Student: The target is an ArsR-family transcriptional regulator from Bacteriovoracales: MNKVLKKAPIVAENLKLLAHEGRLKILCFLCDGEKSVSELEELTQLSQSQISQYLKKFEDKKIVRIRKDGKWSYYQICDQKMYSLIQSLHDIYCN

The starting design is an 84-residue minibinder: QMTFTDAVFRALDGDAAALERARELARKYGSMMSPKIIVRRLARESPHAEVRELARETLAGPVDEETFARFLDRVFAIAERRSQ

Here is the predicted structure of the unmutated complex.
Amino acid sequence: MNKVLKKAPIVAENLKLLAHEGRLKILCFLCDGEKSVSELEELTQLSQSQISQYLKKFEDKKIVRIRKDGKWSYYQICDQKMYSLIQSLHDIYCN
Amino acid sequence: QMTFTDAVFRALDGDAAALERARELARKYGSMMSPKIIVRRLARESPHAEVRELARETLAGPVDEETFARFLDRVFAIAERRSQ
């Protein structure tokens, strides 16, 4: 428990990233595999510009990384702590 | 750490640990969040003709929960043969 108190600023910042329905949806869909912006539009019904804005924020914070394949960009979750946090949320709310 | 799609690709290349990971994720998350996109990815990008053909056949109709489960059973069977 004491270790969480020392990490509170970092944990709080990560929780703020998840405290938005659109951002949460994108990260949840990325947990079963990388996606393009077009695929995330199909899954979330958010606009291309909204998705690009959220992905840019995640990339800047090193939550996701980009794999280029020709003209297509695929986004994959690369932060192990964020991946684990999202899996924990699934375990809590979807059981 | 491996997402489900990464685990499936590695399992099909003979990685037994990745196969066990993919099976665990499928059991835990039986209604995978993006099944049609996973199947499309395998149809487009799998190096194994058998897997591409299976994925294309699956995409000929709706990718509902039962269809996806059957697809995964067949994919896992292919991966198991390749790990032996």

Where do they meet?

Tutor: The site centers on a target loop running from Asp32 to Lys35. The binder's N-terminal segment and its loop at Met33 and Ser34 both touch target Asp32. On one side, the binder's third helix faces the target's acidic Glu34, Glu39 and Glu42 and nearby strand residues. On the other, its second helix meets the target helix bearing Tyr83, Gln87, His90 and Asp91. All structures and binding changes here are computed predictions, not laboratory measurements.

Student: Take the starting design as the current lead. If Met2→Leu + Arg41→Val were the only difference in the binder, would binding stay the same?

Tutor: No, predicted binding falls sharply, and the variant has no reliable placement on the target. In the lead, Met2 only grazes target Tyr83, while Arg41 in the third helix forms a salt bridge with target Glu34. Valine cannot pair with that acid, which makes it the likelier culprit, though neither substitution is isolated.

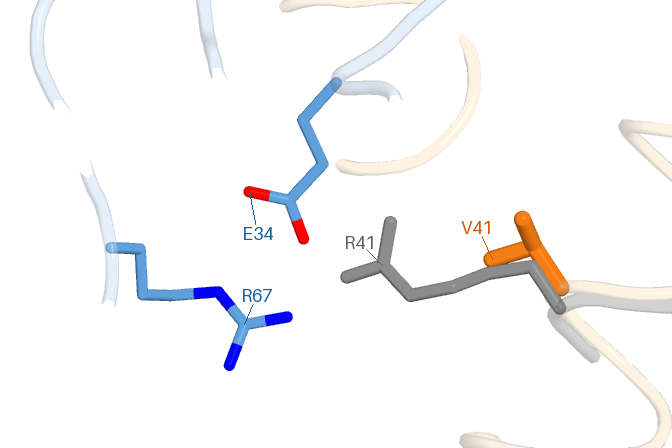
Arg41→Val overlaid on the earlier pose near target Glu34 and Arg67, with the old side chain gray, the new one orange and target residues blue. Each close-up shows one of several predicted models, with close polar atoms joined by dashes; some don't hold up in repeat predictions, and the text doesn't count them.

Student: Would you keep the Phe4→Glu + Arg40→Tyr variant or drop it?

Tutor: Drop it; predicted binding suffers greatly, and no dependable pose emerges. Phe4, in the first helix, rests against target Asp32, so glutamate would put acid beside acid. Tyrosine also lacks the charge behind Arg40's salt bridge to target Glu42. Either could hurt.

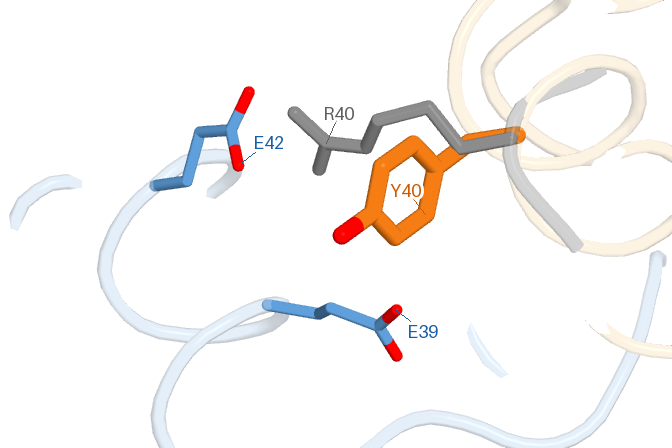
Arg40→Tyr overlaid on the earlier pose, with target Glu39 and Glu42.

Student: Does Tyr29→Gln + Arg44→Lys make this a weaker binder?

Tutor: Yes, far weaker by prediction, with its position left uncertain. Tyr29, in the second helix, lies against target Gln87 and His90 and hydrogen-bonds to Gln87, while Arg44 hydrogen-bonds to target Tyr74. The replacements remain polar, but losing the broad aromatic ring or arginine's reach may be costly.

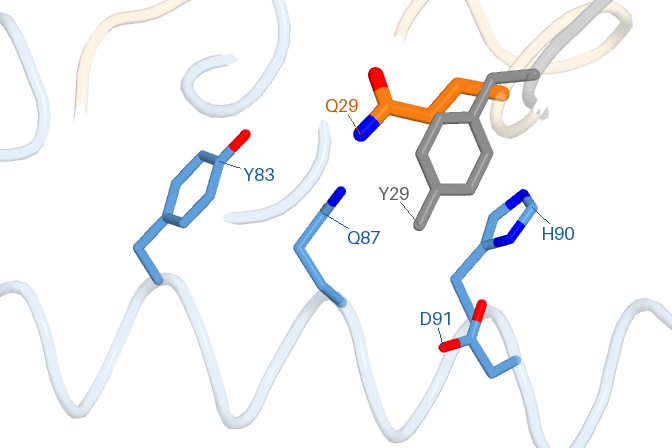
Tyr29→Gln overlaid on the earlier pose, with target Tyr83, Gln87, His90 and Asp91.

Student: Tell me whether Gln1→Asp + Arg40→Ala leaves binding better or worse than the current lead's.

Tutor: Much worse in the prediction, which finds no convincing arrangement. Gln1, at the binder's tip, touches target Gln80 and Tyr83, and alanine cannot maintain Arg40's bridge to target Glu42. Both substitutions make the binder more negative, plausibly a poor match for this acidic site.

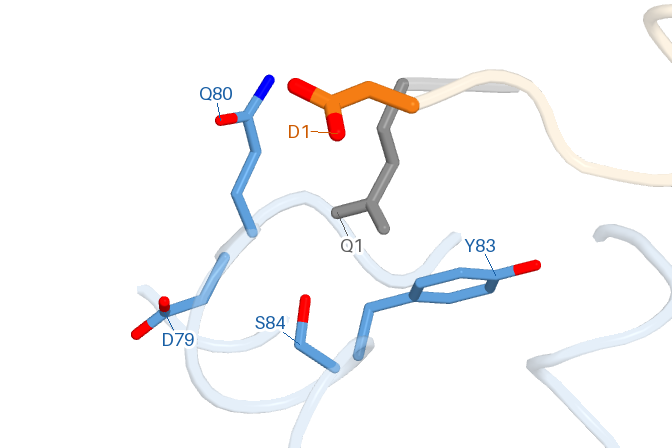
Gln1→Asp overlaid on the earlier pose, with target Asp79, Gln80, Tyr83 and Ser84.

Student: Does the Ile37→Leu + Arg44→Gln variant bind more tightly or more loosely?

Tutor: More loosely, as modelled. Leucine in the third helix covers the same target residues as isoleucine: Lys35, Glu39 and Leu43. Gln44 loses the hydrogen bond to target Tyr74. Binder Arg41 rearranges, giving up packing against target Glu34 but bonding to its backbone and reaching Glu39 and Tyr74. Those gains apparently cannot offset the lost bond or leucine's different shape.

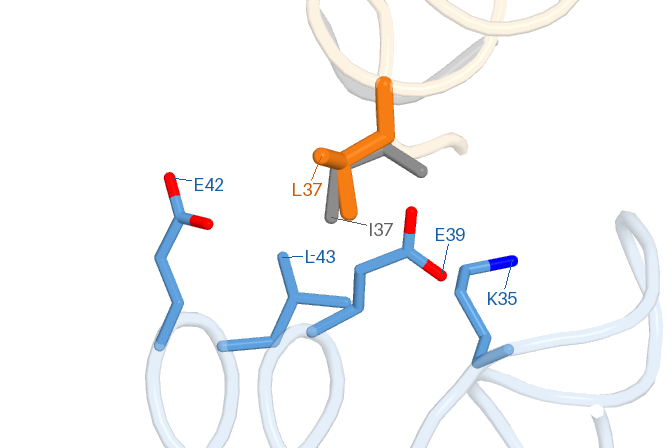
Ile37→Leu beside target Lys35, Glu39, Glu42 and Leu43.

Student: With only Thr3→Ser + Thr5→Lys changed, would binding hold steady?

Tutor: No, it is predicted to drop steeply, with no trustworthy pose. Thr3 nestles against target Cys31, Asp32 and Gly33. Thr5 hydrogen-bonds to the target's Asp32 backbone through both its own backbone and its hydroxyl. Trimming one threonine and swapping the other for a long lysine probably spoils this close fit.

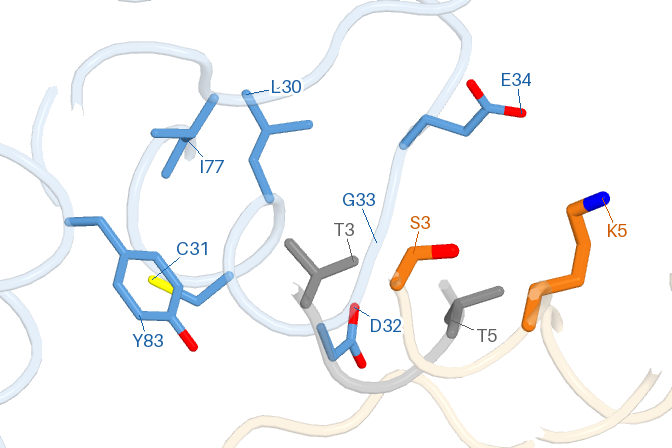
Thr3→Ser + Thr5→Lys along target residues Leu30 to Glu34.

Student: Should we keep or drop Met33→Phe + Pro62→Glu?

Tutor: Keep it; predicted binding improves, and this variant becomes the current lead. Met33 touched target Cys28 and Phe29 and made a backbone hydrogen bond to Asp32, whereas Phe33 simply leans on Asp32. Binder Ser34 loses its side-chain bonds to target Asp32 and Lys35, but binder Tyr29 gains contact with target Asp91, and binder Ser31 bonds to target His90. Position 62, in a loop, stays off the interface. The loop at 33 may reseat the second helix, but credit cannot be assigned to either substitution.

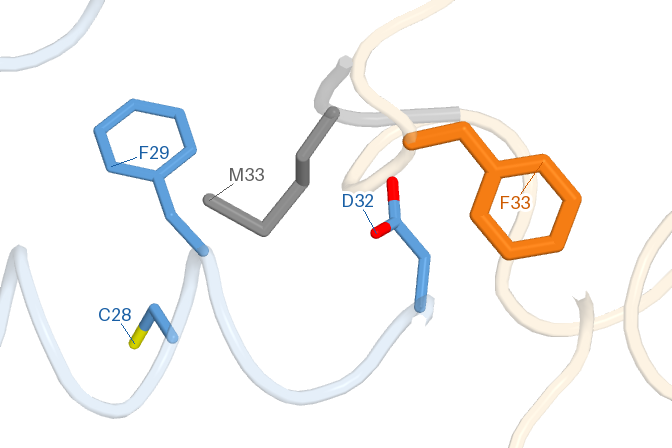
Met33→Phe near target Cys28, Phe29 and Asp32.

Student: Does Phe33→Met + Ser34→His weaken the binder?

Tutor: Yes, the predicted loss is large, and the binder finds no settled position. Ser34 makes a backbone hydrogen bond to target Asp32 and sits against Leu43. Methionine gives up Phe33's contact with that aspartate, but it was compatible with a pose in the starting design, so suspicion falls on histidine's bulk.

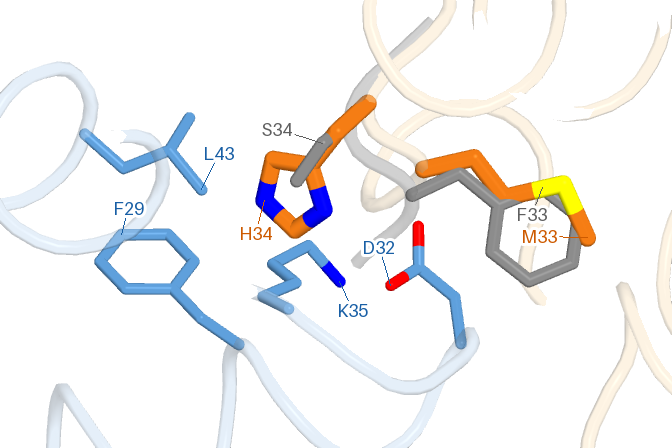
Phe33→Met + Ser34→His with target Phe29, Asp32, Lys35 and Leu43.

Student: Is binding better or worse with Arg40→Leu alone?

Tutor: Worse, by prediction. The salt bridge to target Glu42 disappears, and leucine finds no lasting contact in its place. With just one substitution, this is more direct evidence that a long, positive side chain suits this acidic patch.

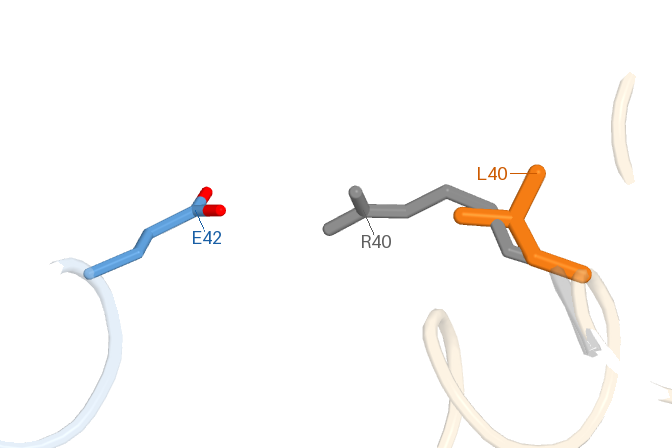
Arg40→Leu opposite target Glu42.

Student: Does Thr5→Val + Ser31→Gln give tighter or looser binding than the current lead?

Tutor: Looser, in the model. Valine keeps the backbone pairing with target Asp32 and touches Gly33, but lacks threonine's hydroxyl bond. Gln31, in the second helix, loses serine's bond to target His90. Small hydroxyl side chains seem useful, though their contributions cannot be separated here.

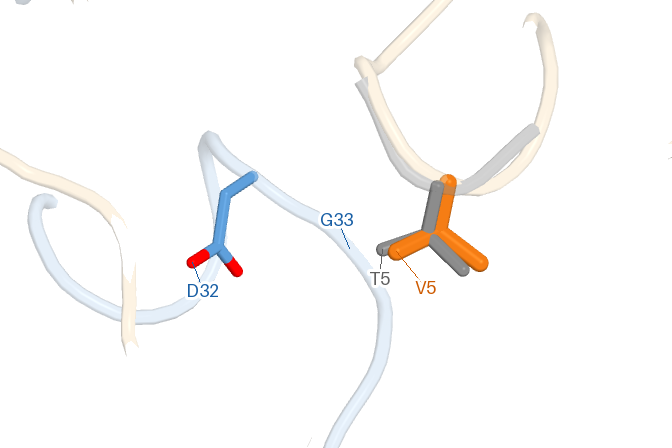
Thr5→Val beside target Asp32 and Gly33.

Student: If Tyr29→Leu + Ser34→Lys were the only difference, would binding be unchanged?

Tutor: No, computed binding decreases greatly, and the complex cannot be placed with confidence. Tyr29 now spans target Gln87, His90 and Asp91 and hydrogen-bonds to Asp91, which leucine's side chain cannot do. Lysine might seem suited to nearby target Asp32, but it may not fit where serine does.

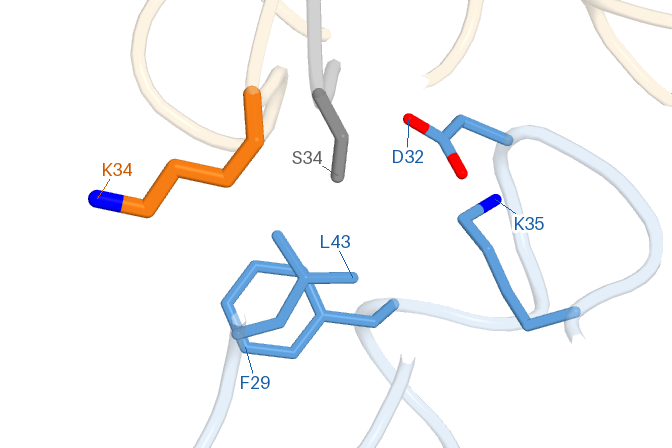
Ser34→Lys with target Phe29, Asp32, Lys35 and Leu43.

Student: Would you keep or drop Phe4→Ser + Arg41→Lys?

Tutor: Drop it; expected binding suffers badly, with no reliable pose. Serine removes the ring lying against target Asp32. Lysine preserves the charge facing target Glu34, but lacks arginine's flat, many-pronged tip. Charge alone at 41 does not protect this variant, although the lost ring could be responsible.

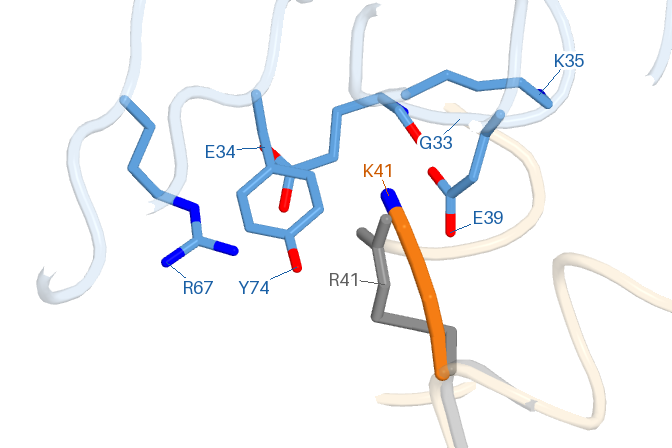
Arg41→Lys overlaid on the earlier pose, with target Glu34, Glu39, Arg67 and Tyr74.

Student: Does Ser34→Arg by itself make a weaker binder?

Tutor: Yes, a much weaker one in the prediction, again without a credible pose. Serine sits between target Asp32 and Leu43, and here replacing it is enough for a large loss. Together with the histidine and lysine variants, this suggests there is little room, even for a side chain that could pair with the aspartate.

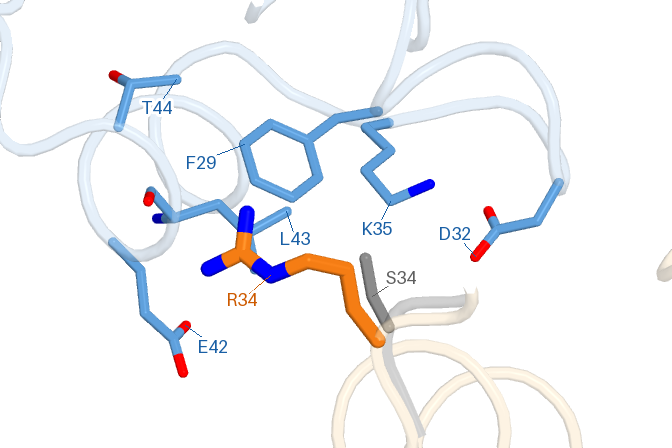
Ser34→Arg overlaid on the earlier pose, with target Asp32, Lys35, Glu42 and Leu43.

Student: Does Ser31→Arg + Arg40→Gln leave binding better or worse?

Tutor: Far worse, as predicted, and the binding arrangement becomes uncertain. A long arginine replaces the serine bonded to target His90, and neutral glutamine cannot form the salt bridge to target Glu42. The loss exceeds that from Arg40→Leu, hinting that Arg31 adds a cost.

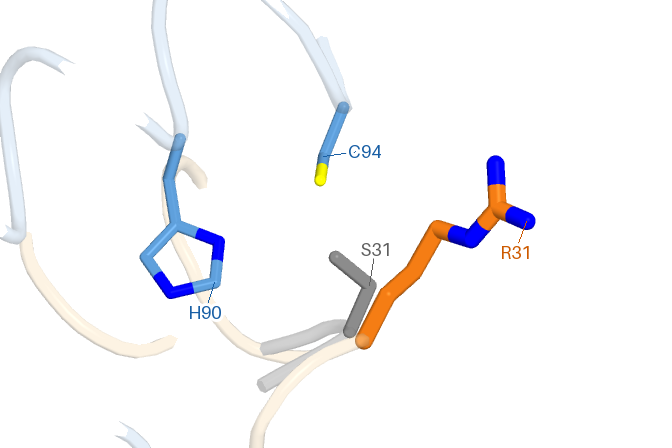
Ser31→Arg near target His90 and Cys94.

Student: Does the Gln1→Ser + Lys28→His variant hold on more tightly or more loosely?

Tutor: Much more loosely, by prediction. Ser1 still touches target Tyr83 but loses the backbone hydrogen bond Gln1 makes to Gln80. In the second helix, Lys28 only brushes target His90, and histidine brushes His90 and Asn95. These modest changes do not explain so large a drop.

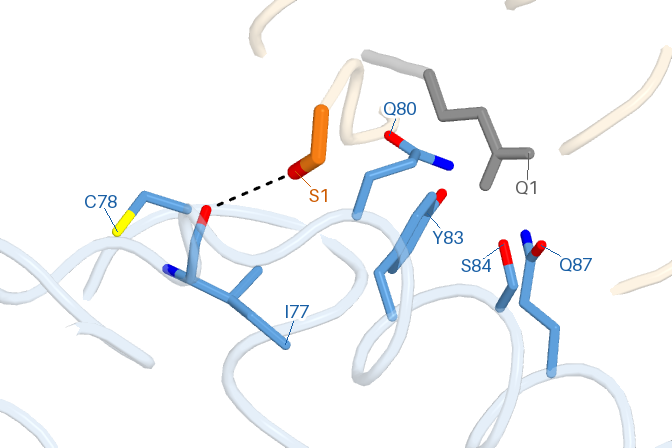
Gln1→Ser with target Cys78, Gln80, Tyr83 and Gln87.

Student: Would binding remain the same with Thr5→Ala + Glu45→Val?

Tutor: No, predicted binding falls a long way. Ala5 retains the backbone pairing with target Asp32 but loses the hydroxyl bond. Glu45, in the third helix, sits uneasily near target Glu34 and Asp69 while forming a salt bridge with Arg67, and valine removes both repulsion and bridge. The missing hydroxyl is shared with the Val5 variant, so it may contribute.

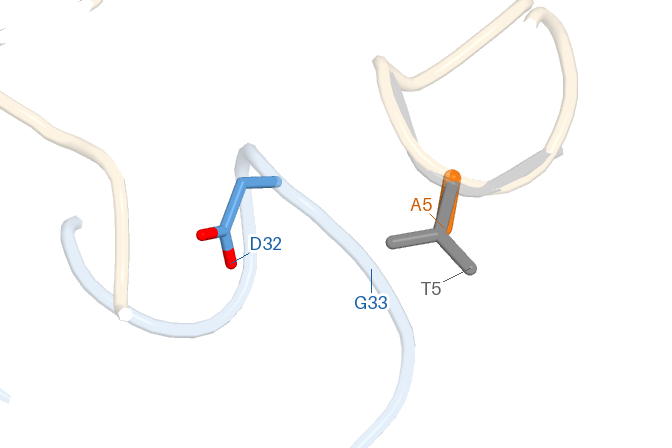
Thr5→Ala beside target Asp32 and Gly33.

Student: Is Arg21→Lys one to keep or drop?

Tutor: Either way; predicted binding hardly shifts, so the lead retains arginine. In the current lead, this second-helix residue only skims target Tyr83 and Gln87, and lysine makes no persistent contact. There seems to be little to lose.

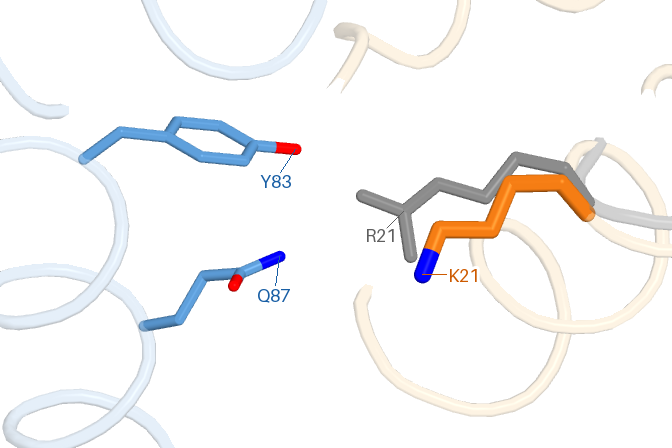
Arg21→Lys near target Tyr83 and Gln87.

Student: Does Gln1→Val weaken binding?

Tutor: No, it is predicted to strengthen it, and this variant becomes the current lead. Valine gives up the backbone bond to target Gln80 but fits against Cys78, Asp79, Gln80 and Tyr83. Binder Thr3 gains contact with target Asp32, while binder Arg44 loses its bond to target Tyr74. Compact, nonpolar packing appears to suit this spot, consistent with the poor showing of the variants carrying aspartate or serine here.

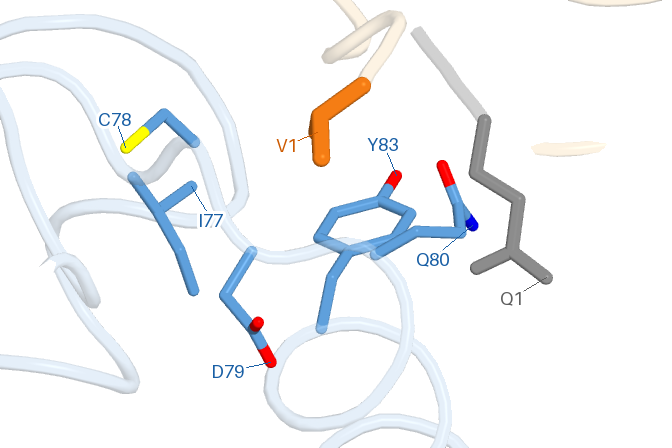
Gln1→Val with target Cys78, Asp79, Gln80 and Tyr83, the old binder overlaid on the new pose.

Student: Tell me whether Arg44→His + Glu45→Asn leaves binding better or worse than the current lead's.

Tutor: Better, by prediction, so both are carried forward. Arg44 was only grazing target Tyr74, whereas His44 hydrogen-bonds to target Asp69. Asn45 gives up the bridge to target Arg67 but removes the repulsion from Glu34 and Asp69, staying polar where valine did not. Binder Arg41 gains a bond to the target's Glu34 backbone, a bridge to Glu39 and contact with Tyr74. It made those same gains in the weaker-predicted Ile37→Leu + Arg44→Gln variant, so they are unlikely to be the whole explanation.

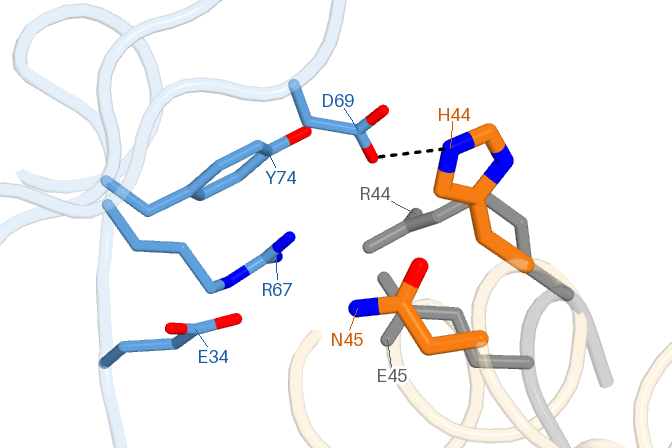
Arg44→His + Glu45→Asn with target Glu34, Arg67, Asp69 and Tyr74.

Student: Which design is best overall?

Tutor: That one, which carries Gln1→Val + Met33→Phe + Arg44→His + Glu45→Asn + Pro62→Glu. It is predicted to bind far better than the start, with a confidently modelled interface. Its sequence is: VMTFTDAVFRALDGDAAALERARELARKYGSMFSPKIIVRRLAHNSPHAEVRELARETLAGEVDEETFARFLDRVFAIAERRSQ

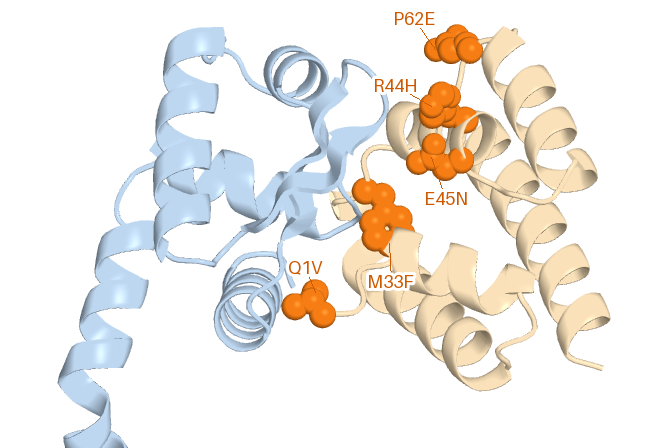
The final complex, with the target pale blue, the binder pale orange and side chains that differ from the start as orange spheres.

Student: So what does this target want from a binder?

Tutor: The predictions favor a close fit around target Asp32, provided by binder Thr3, the hydroxyl and backbone of Thr5, aromatic Phe4 and Phe33, and a small Ser34. They favor arginines at binder positions 40 and 41 facing the target's glutamates; in the best design both pair with Glu39, and Arg41 also with Glu34. Nearby, binder Ile37 covers target Leu43, and polar His44 and Asn45 face the area around target Asp69. On the other flank, they favor compact, nonpolar Val1 by target Tyr83, and Tyr29's ring and hydroxyl across target Gln87, His90 and Asp91.

They disfavor bulk at binder position 34, loss of the charge at 40 and, less certainly, removing Thr5's hydroxyl or adding acids near the target's own. The evidence is cleanest at positions 1, 34 and 40, where substitutions appear alone; the other preferences rest on paired changes and modelled contacts.